# Mutational Analysis of a Minibinder Against a DUF1795 Domain-Containing Protein

The target is a DUF1795 domain-containing protein from Pirellulaceae, with the sequence: MPATFDEFGLRFLYPDNWTSVVDEEEAGNSATLQLPSGGFCSIVRDQSQNLDEQLVDEIRDAIIAEYNEVESEILPIDQFFDNGLAVDLKFYYLDLLVMLRTIVTRIAGQRFVIQIQSESRDFDANEMVFAAILKQLRECDPSDE

The starting minibinder has the sequence: DDDDAANEAKDAKYSPLTRFFLRLMRRSARAMVRARESGEAERARASMARAKEMVREVDREVARAEREGDGGRTVTEIKEEVAERWRAQ

Computed backbone of the complex, before any changes:
């Protein structure tokens, strides 16, 4: 059965074998779903004054500082949302190739940072589900009539 | 533990958002290894068929509504109808 995410004015369906996790330091501004394969899908409501590029650049720089041979790719944002920035990072943890997708976007007037991470084979297996979640998020605008 | 303390000190120069994602990313990387070693990663991939079916059903219903001009249902309502059918299974 699918489960329902309902936070920050966002509502979407996700697989019920994924686990919702609360980070106590970011309670109220973040929600994270853990995949049984060890990956995650996280949504953070960001209220900082930083530019979208600054948010993504700092995350990228932090990953590069920690891991070797990080590959970075900017994705066309219109694959996901009408606005914002999307970047993929690929890096190795031990012998696992990790995919990390970071999307910064505005939904209903609020800025969100969405991060999806999994091992590359699991990313491929879950890609339709990740895409469905992003599509549901994109359509979470209130009626503005 | 000891790695968390070292990481916390190393991360102190970053924004709260970046620190949060680094904690999450590292925890996830360890979980990926555990899931592979226990066989859970393979079982999770094998069990994706039902989630993919849900996605395809939502996509078909949204596409049909857009093509046929179904003025009675929003995308939110379509999602709720799909979820209800899945709960009934």
């Amino acid at each position: 059965m699918p489960a329902t995410f309902d936070e920050f004015g966002l509502r979407f369906l996700y697989p019920d074998n994924w686990t919702s996790v609360v980070d106590e330091e970011e309670a109220g501004n973040s929600a994270t779903l853990q995949l049984p394969s060890g990956g995650f899908c996280s949504i953070v409501r960001d209220q900082s004054q930083n530019l979208d590029e600054q948010l993504v650049d700092e995350i990228r720089d932090a990953i590069i500082a920690e891991y070797n041979e990080v590959e970075s790719e900017i994705l066309p944002i219109d694959q996901f949302f009408d606005n914002g920035l999307a970047v993929d990072l690929k890096f190795y943890y031990l012998d696992l190739l990790v995919m990390l997708r970071t999307i910064v976007t505005r939904i209903a007037g609020q800025r969100f940072v969405i991060q999806i991470q999994s091992e590359s084979r699991d990313f491929d297996a879950n890609e339709m589900v990740f895409a469905a979640i992003l599509k549901q998020l994109r359509e979470c605008d209130p009626s503005d009539e | 533990d000891d790695d968390d303390a070292a990481n916390e000190a190393k991360d102190a120069k970053y924004s709260p958002l970046t620190r949060f994602f680094l904690r999450l990313m590292r925890r996830s990387a360890r979980a990926m290894v555990r899931a592979r070693e226990s066989g859970e990663a393979e079982r999770a991939r094998a069990s994706m068929a039902r989630a993919k079916e849900m996605v395809r059903e939502v996509d078909r219903e949204v596409a049909r509504a857009e093509r046929e001009g179904d003025g009675g249902r929003t995308v939110t309502e379509i999602k709720e109808e799909v979820a209800e059918r899945w709960r009934a299974q």

All structures and binding effects described here are computed rather than measured, and would need confirming by experiment.

(1) Under p.Phe20His/p.Ala31Asn, predicted affinity does not move appreciably from that of the starting design, which serves as the reference. On binder helix 2, His20 trades phenylalanine's packing against target Ser30 and Val44 for hydrogen bonds to target Asp23 and Ser30, apparently an even exchange. Binder Asn31 meets target Gly38, as alanine does.

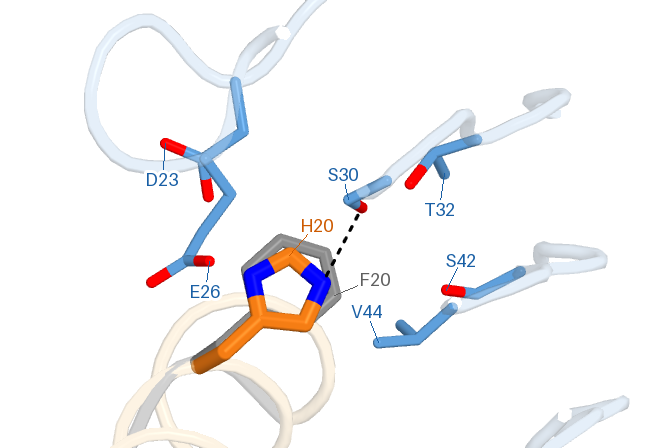
Mutation p.Phe20His, with the old side chain gray, the new one orange, and target residues including Asp23, Ser30 and Val44 blue. Dashes in these pictures mark polar contacts in a single prediction; the discussion ignores those that don't recur across predictions.

(2) The pair p.Ser15His/p.Arg23Tyr likely makes the binder neither tighter nor looser than the reference. Binder loop residue 15 loses its side-chain hydrogen bond to target Glu58 but keeps the backbone one. Binder residue 23 gives up salt bridges with target Asp23 and Glu25, which may therefore contribute little.

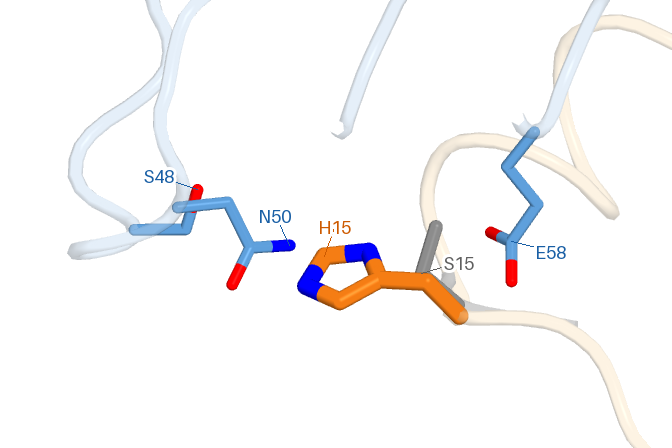
Mutation p.Ser15His near target Ser48, Asn50 and Glu58.

(3) Relative to the reference, p.Arg26Asn/p.Ala44Leu makes the modelled interaction weaker. Binder Asn26 lacks arginine's salt bridge with target Glu66. On binder helix 3, Leu44 extends its packing from target Pro36 to Ser37, while binder Glu40 leaves that proline. Either lost charge pairing or added bulk could be responsible.

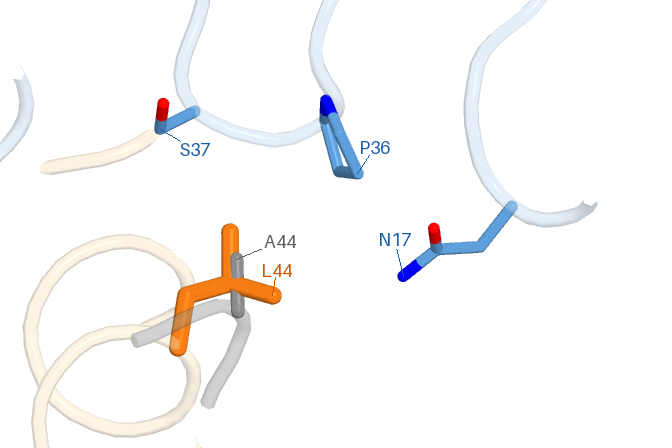
Mutation p.Ala44Leu beside target Asn17, Pro36 and Ser37.

(4) The prediction for p.Ser15Lys/p.Arg87Phe is that binding is essentially unaffected. Binder Lys15 replaces serine's side-chain hydrogen bond to target Glu58 with a salt bridge. On binder helix 4, residue 87 moves from target Met1 to Pro2, Tyr14, Pro15 and Val129. The contacts do not explain why this broader packing brings no gain.

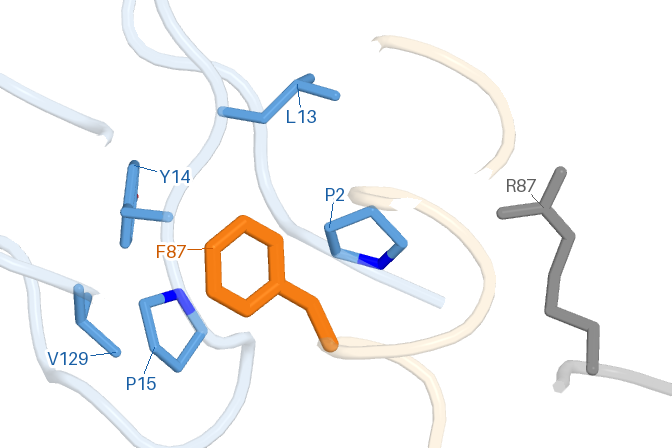
Mutation p.Arg87Phe near target Pro2, Tyr14, Pro15 and Val129, with the old binder overlaid on the new pose.

(5) With p.Lys10Asp/p.Met25Asn, computed affinity stays about level. Residue 10, on binder helix 1, loses only a marginal contact with target Glu66. Binder Asn25 gives up methionine's packing against target Phe91 but adds hydrogen bonds to target Tyr67 and Gln117, which plausibly compensate.

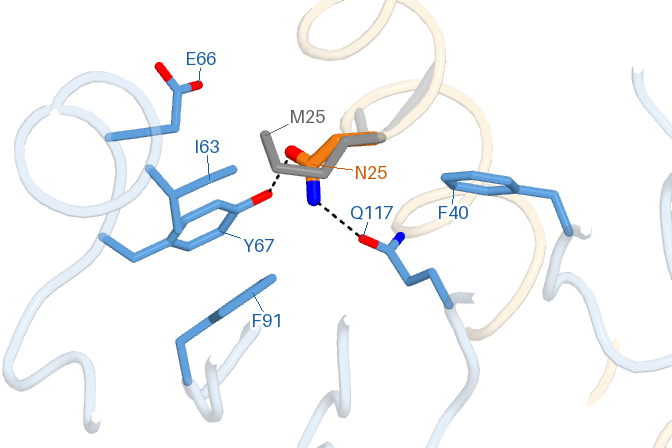
Mutation p.Met25Asn among target Ile63, Tyr67, Phe91 and Gln117.

(6) The p.Met25Leu/p.Trp86Phe mutant is expected to bind about as tightly as the reference. Binder Leu25 preserves methionine's packing against target Ile63, Tyr67, Phe91 and Gln117, as befits a similar hydrophobic residue, though its backbone no longer bonds to that glutamine. Binder Phe86 loses tryptophan's contact with target Pro2.

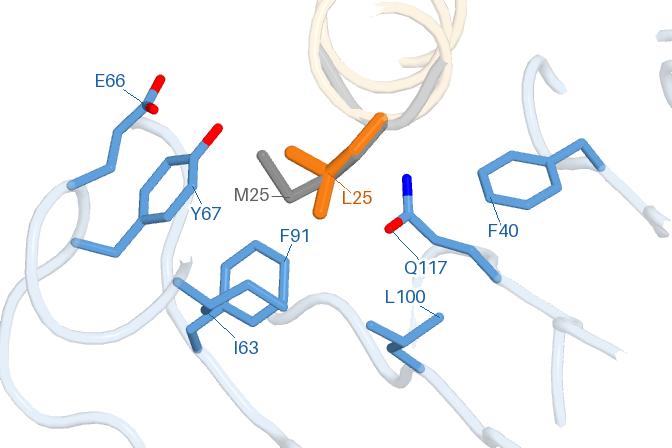
Mutation p.Met25Leu among target Ile63, Tyr67, Phe91 and Gln117.

(7) Compared with the reference, p.Glu40Arg/p.Arg87Lys makes the predicted interaction neither stronger nor weaker. Binder residue 40 stays against target Pro36 despite the charge reversal and adds a hydrogen bond to its backbone. Binder residue 87 leaves target Met1 without finding another stable partner.

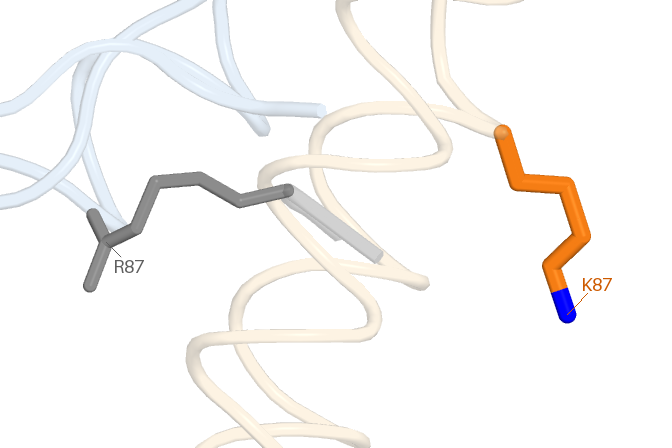
Mutation p.Arg87Lys, with the old binder overlaid on the new pose and no target residue near enough to show.

(8) For p.Lys52Ala/p.Val55Ile, the computed result is little change in binding. On binder helix 3, Ala52 retains contact with target Met128 and adds Val129. Binder residue 55 shifts from target Met128 and Ala132 to Leu13, Tyr14 and Pro15, seemingly exchanging one hydrophobic patch for another.

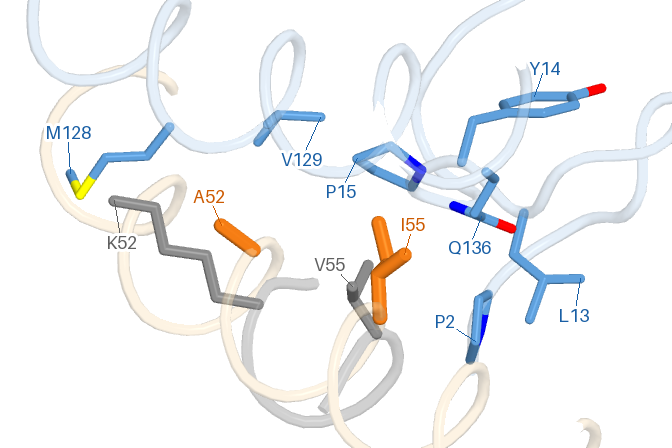
Mutations p.Lys52Ala/p.Val55Ile near target Leu13, Tyr14, Pro15 and Met128, with the old binder overlaid on the new pose.

(9) Under p.Met32Tyr/p.Arg56Ala, predicted affinity moves downward. Binder Tyr32 occupies roughly methionine's site and bonds to the backbone of target Glu119, but loses contact with target Gln117, whose hydrogen bond with binder Met25 also disappears. Binder Ala56 and Val55 both lose target Met128. The cost could arise at either site.

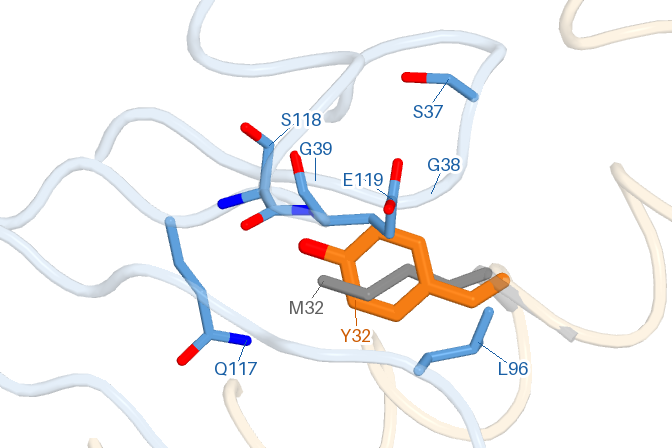
Mutation p.Met32Tyr among target Gly38, Leu96, Gln117 and Glu119.

(10) Mutation p.Ser15Tyr is predicted to leave the binder neither tighter nor looser. The ring lies against target Asn50, Gln54, Leu55 and Glu58, replacing serine's side-chain hydrogen bond. The backbone bond to target Glu58 survives every substitution tried here, which may explain the position's tolerance.

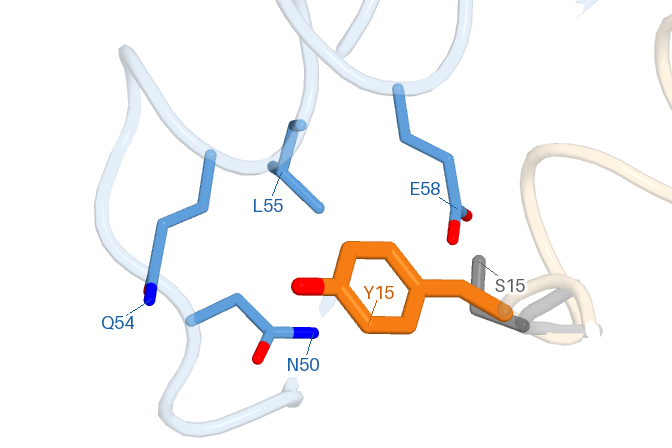
Mutation p.Ser15Tyr beside target Asn50, Gln54, Leu55 and Glu58.

(11) Relative to the reference, p.Leu24Ile/p.Glu80Asp leaves the modelled interaction about as strong. Binder Ile24 loses target Thr32 but keeps Phe40, and binder Asp80 maintains the salt bridge with target Arg11. Both conservative changes appear to preserve the useful chemistry.

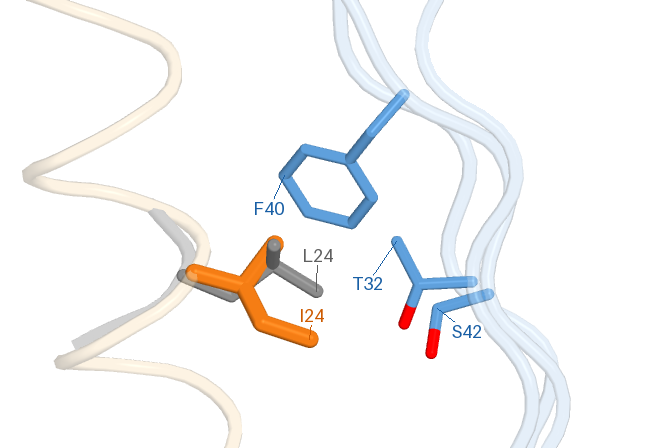
Mutation p.Leu24Ile beside target Thr32, Phe40 and Ser42.

(12) The estimate for p.Ala44Ser is essentially unchanged binding. Alanine rests against target Pro36, whereas serine only grazes target Pro36 and Ser37. Close packing against this loop seems dispensable for a small residue.

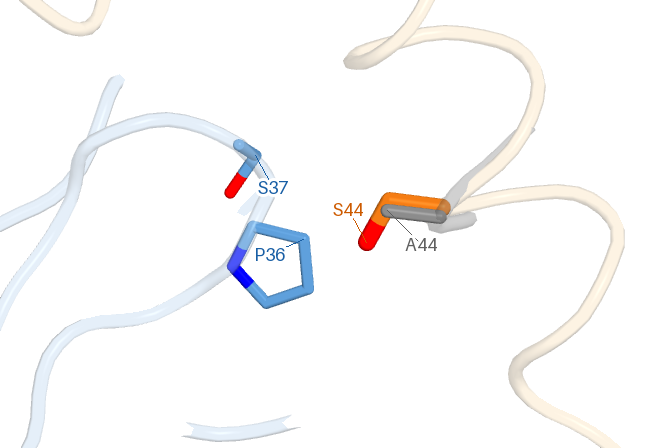
Mutation p.Ala44Ser beside target Pro36 and Ser37.

(13) Under p.Arg36Tyr, computed affinity holds roughly steady. Arginine's salt bridge from binder helix 2 to target Asp95 is lost. Tyrosine keeps contact with target Leu96, reaches Arg121 and hydrogen-bonds to Glu119, which may repay the loss.

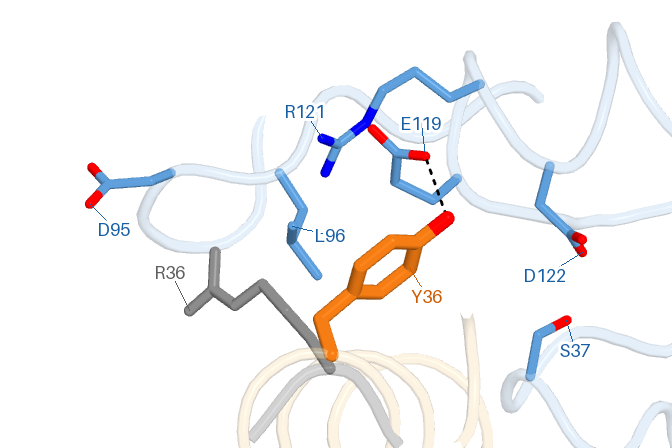
Mutation p.Arg36Tyr among target Asp95, Leu96, Glu119 and Arg121.

(14) The p.Leu22Val mutant is expected to be neither tighter nor looser than the reference. Leucine sits against target Ala62, while the shorter valine scarcely reaches it, and binder Tyr14 loses its packing with target Glu58. These contacts with the target helix appear secondary.

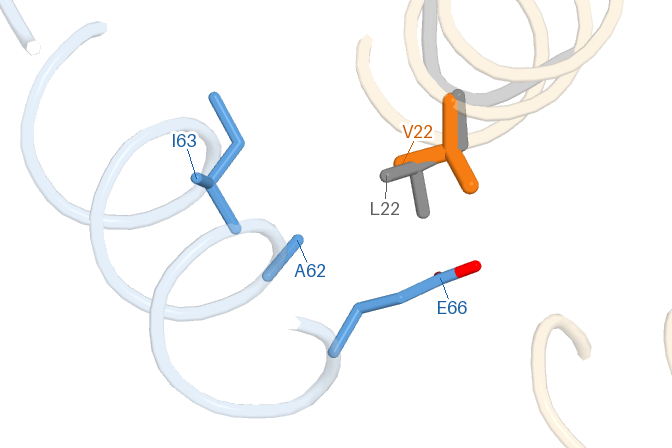
Mutation p.Leu22Val near target Ala62, Ile63 and Glu66.

(15) Relative to the reference, p.Lys79Arg makes the predicted interaction stronger. On binder helix 4, lysine contacts only target Gln136; arginine also lies against target Leu13 and forms a salt bridge with Glu139. Its longer reach and broad guanidinium group plausibly allow packing and charge pairing together. Elsewhere, binder Arg87 gains a hydrogen bond to target Thr4. This mutant becomes the reference.

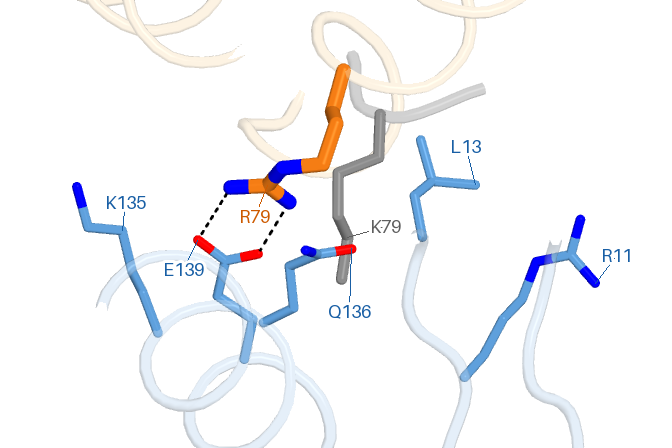
Mutation p.Lys79Arg among target Leu13, Gln136 and Glu139.

(16) For p.Arg26Val, the prediction is that binding is largely unaffected. Valine forfeits the salt bridge with target Glu66 and only brushes target Tyr67. This points toward binder Leu44 as the liability in mutant 3, although asparagine and valine need not behave alike.

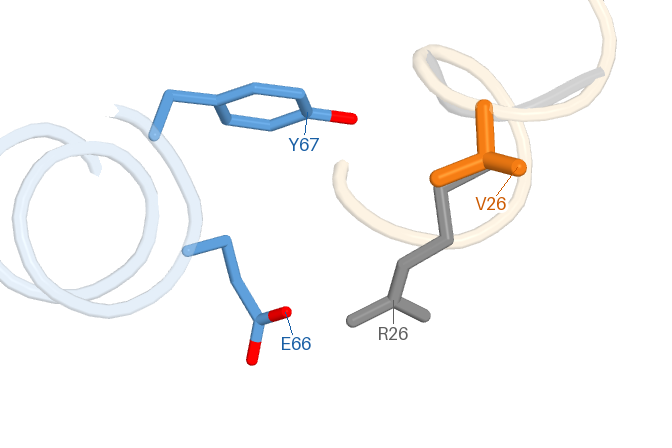
Mutation p.Arg26Val near target Glu66 and Tyr67.

(17) With p.Lys52Phe, modelled affinity falls. In the current reference, binder Lys52 hydrogen-bonds to the backbone of target Ala125, which a phenyl ring cannot do. The ring still meets target Met128, but binder Val55 and Arg56 no longer do, suggesting that it also displaces its neighbours.

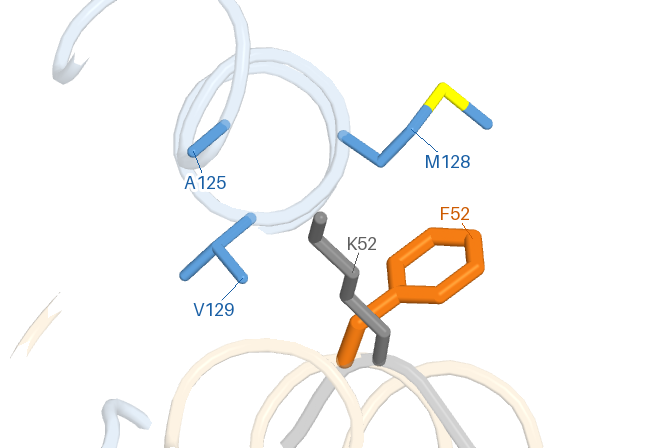
Mutation p.Lys52Phe beside target Ala125, Met128 and Val129.

(18) The pair p.Met48Asp/p.Lys52Ala is predicted to make a looser binder than the reference. Binder Asp48 exchanges hydrophobic contact with target Val129 for hydrogen bonds to target Asn17 and Trp18, perhaps at a desolvation cost. Binder Ala52 loses the bond to target Ala125 and the contact with Met128. Alanine is tolerated in mutant 8, but there the reference lacks that bond, so neither mutation can be singled out.

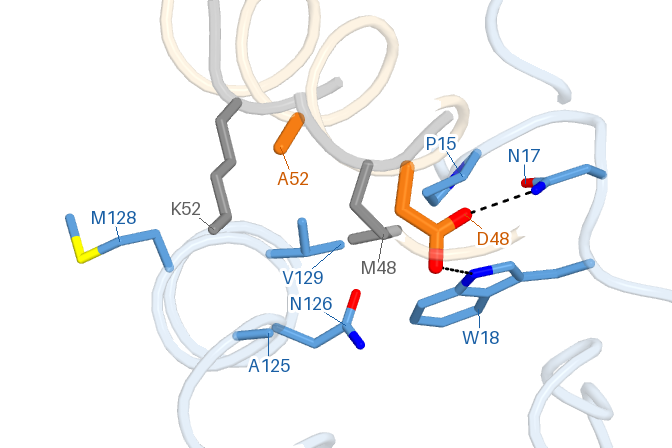
Mutations p.Met48Asp/p.Lys52Ala near target Asn17, Trp18, Ala125 and Val129.

(19) Compared with the reference, p.Met25Gln/p.Ala51Tyr makes the computed interaction stronger. Binder Gln25 loses methionine's contacts with target Phe40 and Leu100, keeps Ile63, and adds hydrogen bonds to Tyr67 and Gln117. Where binder Ala51 touches only target Pro15, tyrosine also covers target Met1, Pro2, Tyr14 and Val129 and bonds to the backbone of Leu13 and Tyr14. Similar bonds from binder Asn25 bring no net gain in mutant 5, which hints that the tyrosine matters more, but neither mutation is tested alone. Both are retained.

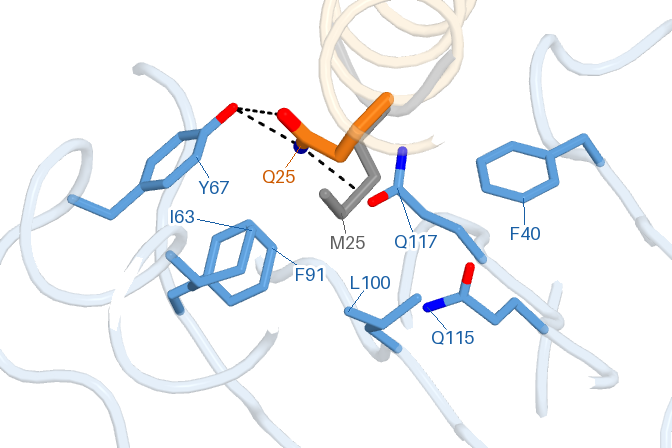
Mutation p.Met25Gln among target Phe40, Ile63, Tyr67 and Gln117.

The best design overall carries p.Met25Gln/p.Ala51Tyr/p.Lys79Arg. It is predicted to be a far better binder than the starting design, and its interface is modelled with confidence.

Its sequence is: DDDDAANEAKDAKYSPLTRFFLRLQRRSARAMVRARESGEAERARASMARYKEMVREVDREVARAEREGDGGRTVTEIREEVAERWRAQ

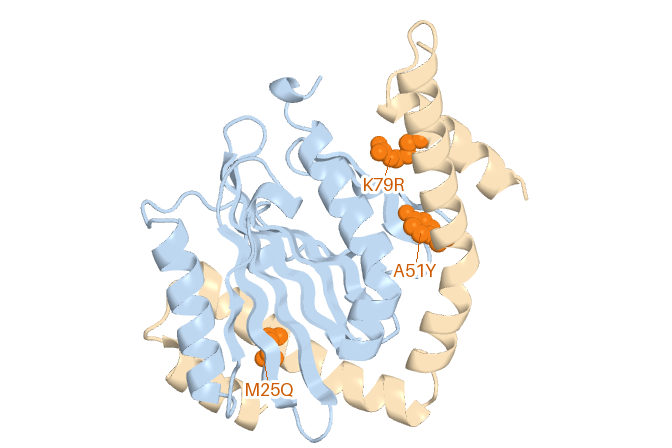
The final complex, with the target pale blue, the binder pale orange and the side chains of p.Met25Gln/p.Ala51Tyr/p.Lys79Arg as orange spheres.

The predictions favor a binder whose helix 2 lays hydrophobic side chains, notably Leu17, Phe21, Leu24 and Met32, across the target's strands, while binder Ser15 and Thr18 hydrogen-bond to target Glu58. The roles of binder residues 17, 18 and 21 are inferred from contacts alone. Binder position 25 accepts either hydrophobic packing or an amide that bonds to target Tyr67 and Gln117. On helices 3 and 4, the favored combination is tyrosine at 51 against the target's N-terminal segment (tested only with glutamine at 25), lysine at 52 reaching the backbone of target Ala125, and arginine at 79 spanning target Leu13 and Glu139.

Binder positions 15, 22, 23, 36 and 87 tolerate the changes tried without predicted benefit. The models argue against phenylalanine at 52 and against p.Arg26Asn/p.Ala44Leu, p.Met32Tyr/p.Arg56Ala and p.Met48Asp/p.Lys52Ala. Most of these pull binder Val55 away from target Met128, so the predictions favor keeping that packing unless another hydrophobic contact replaces it.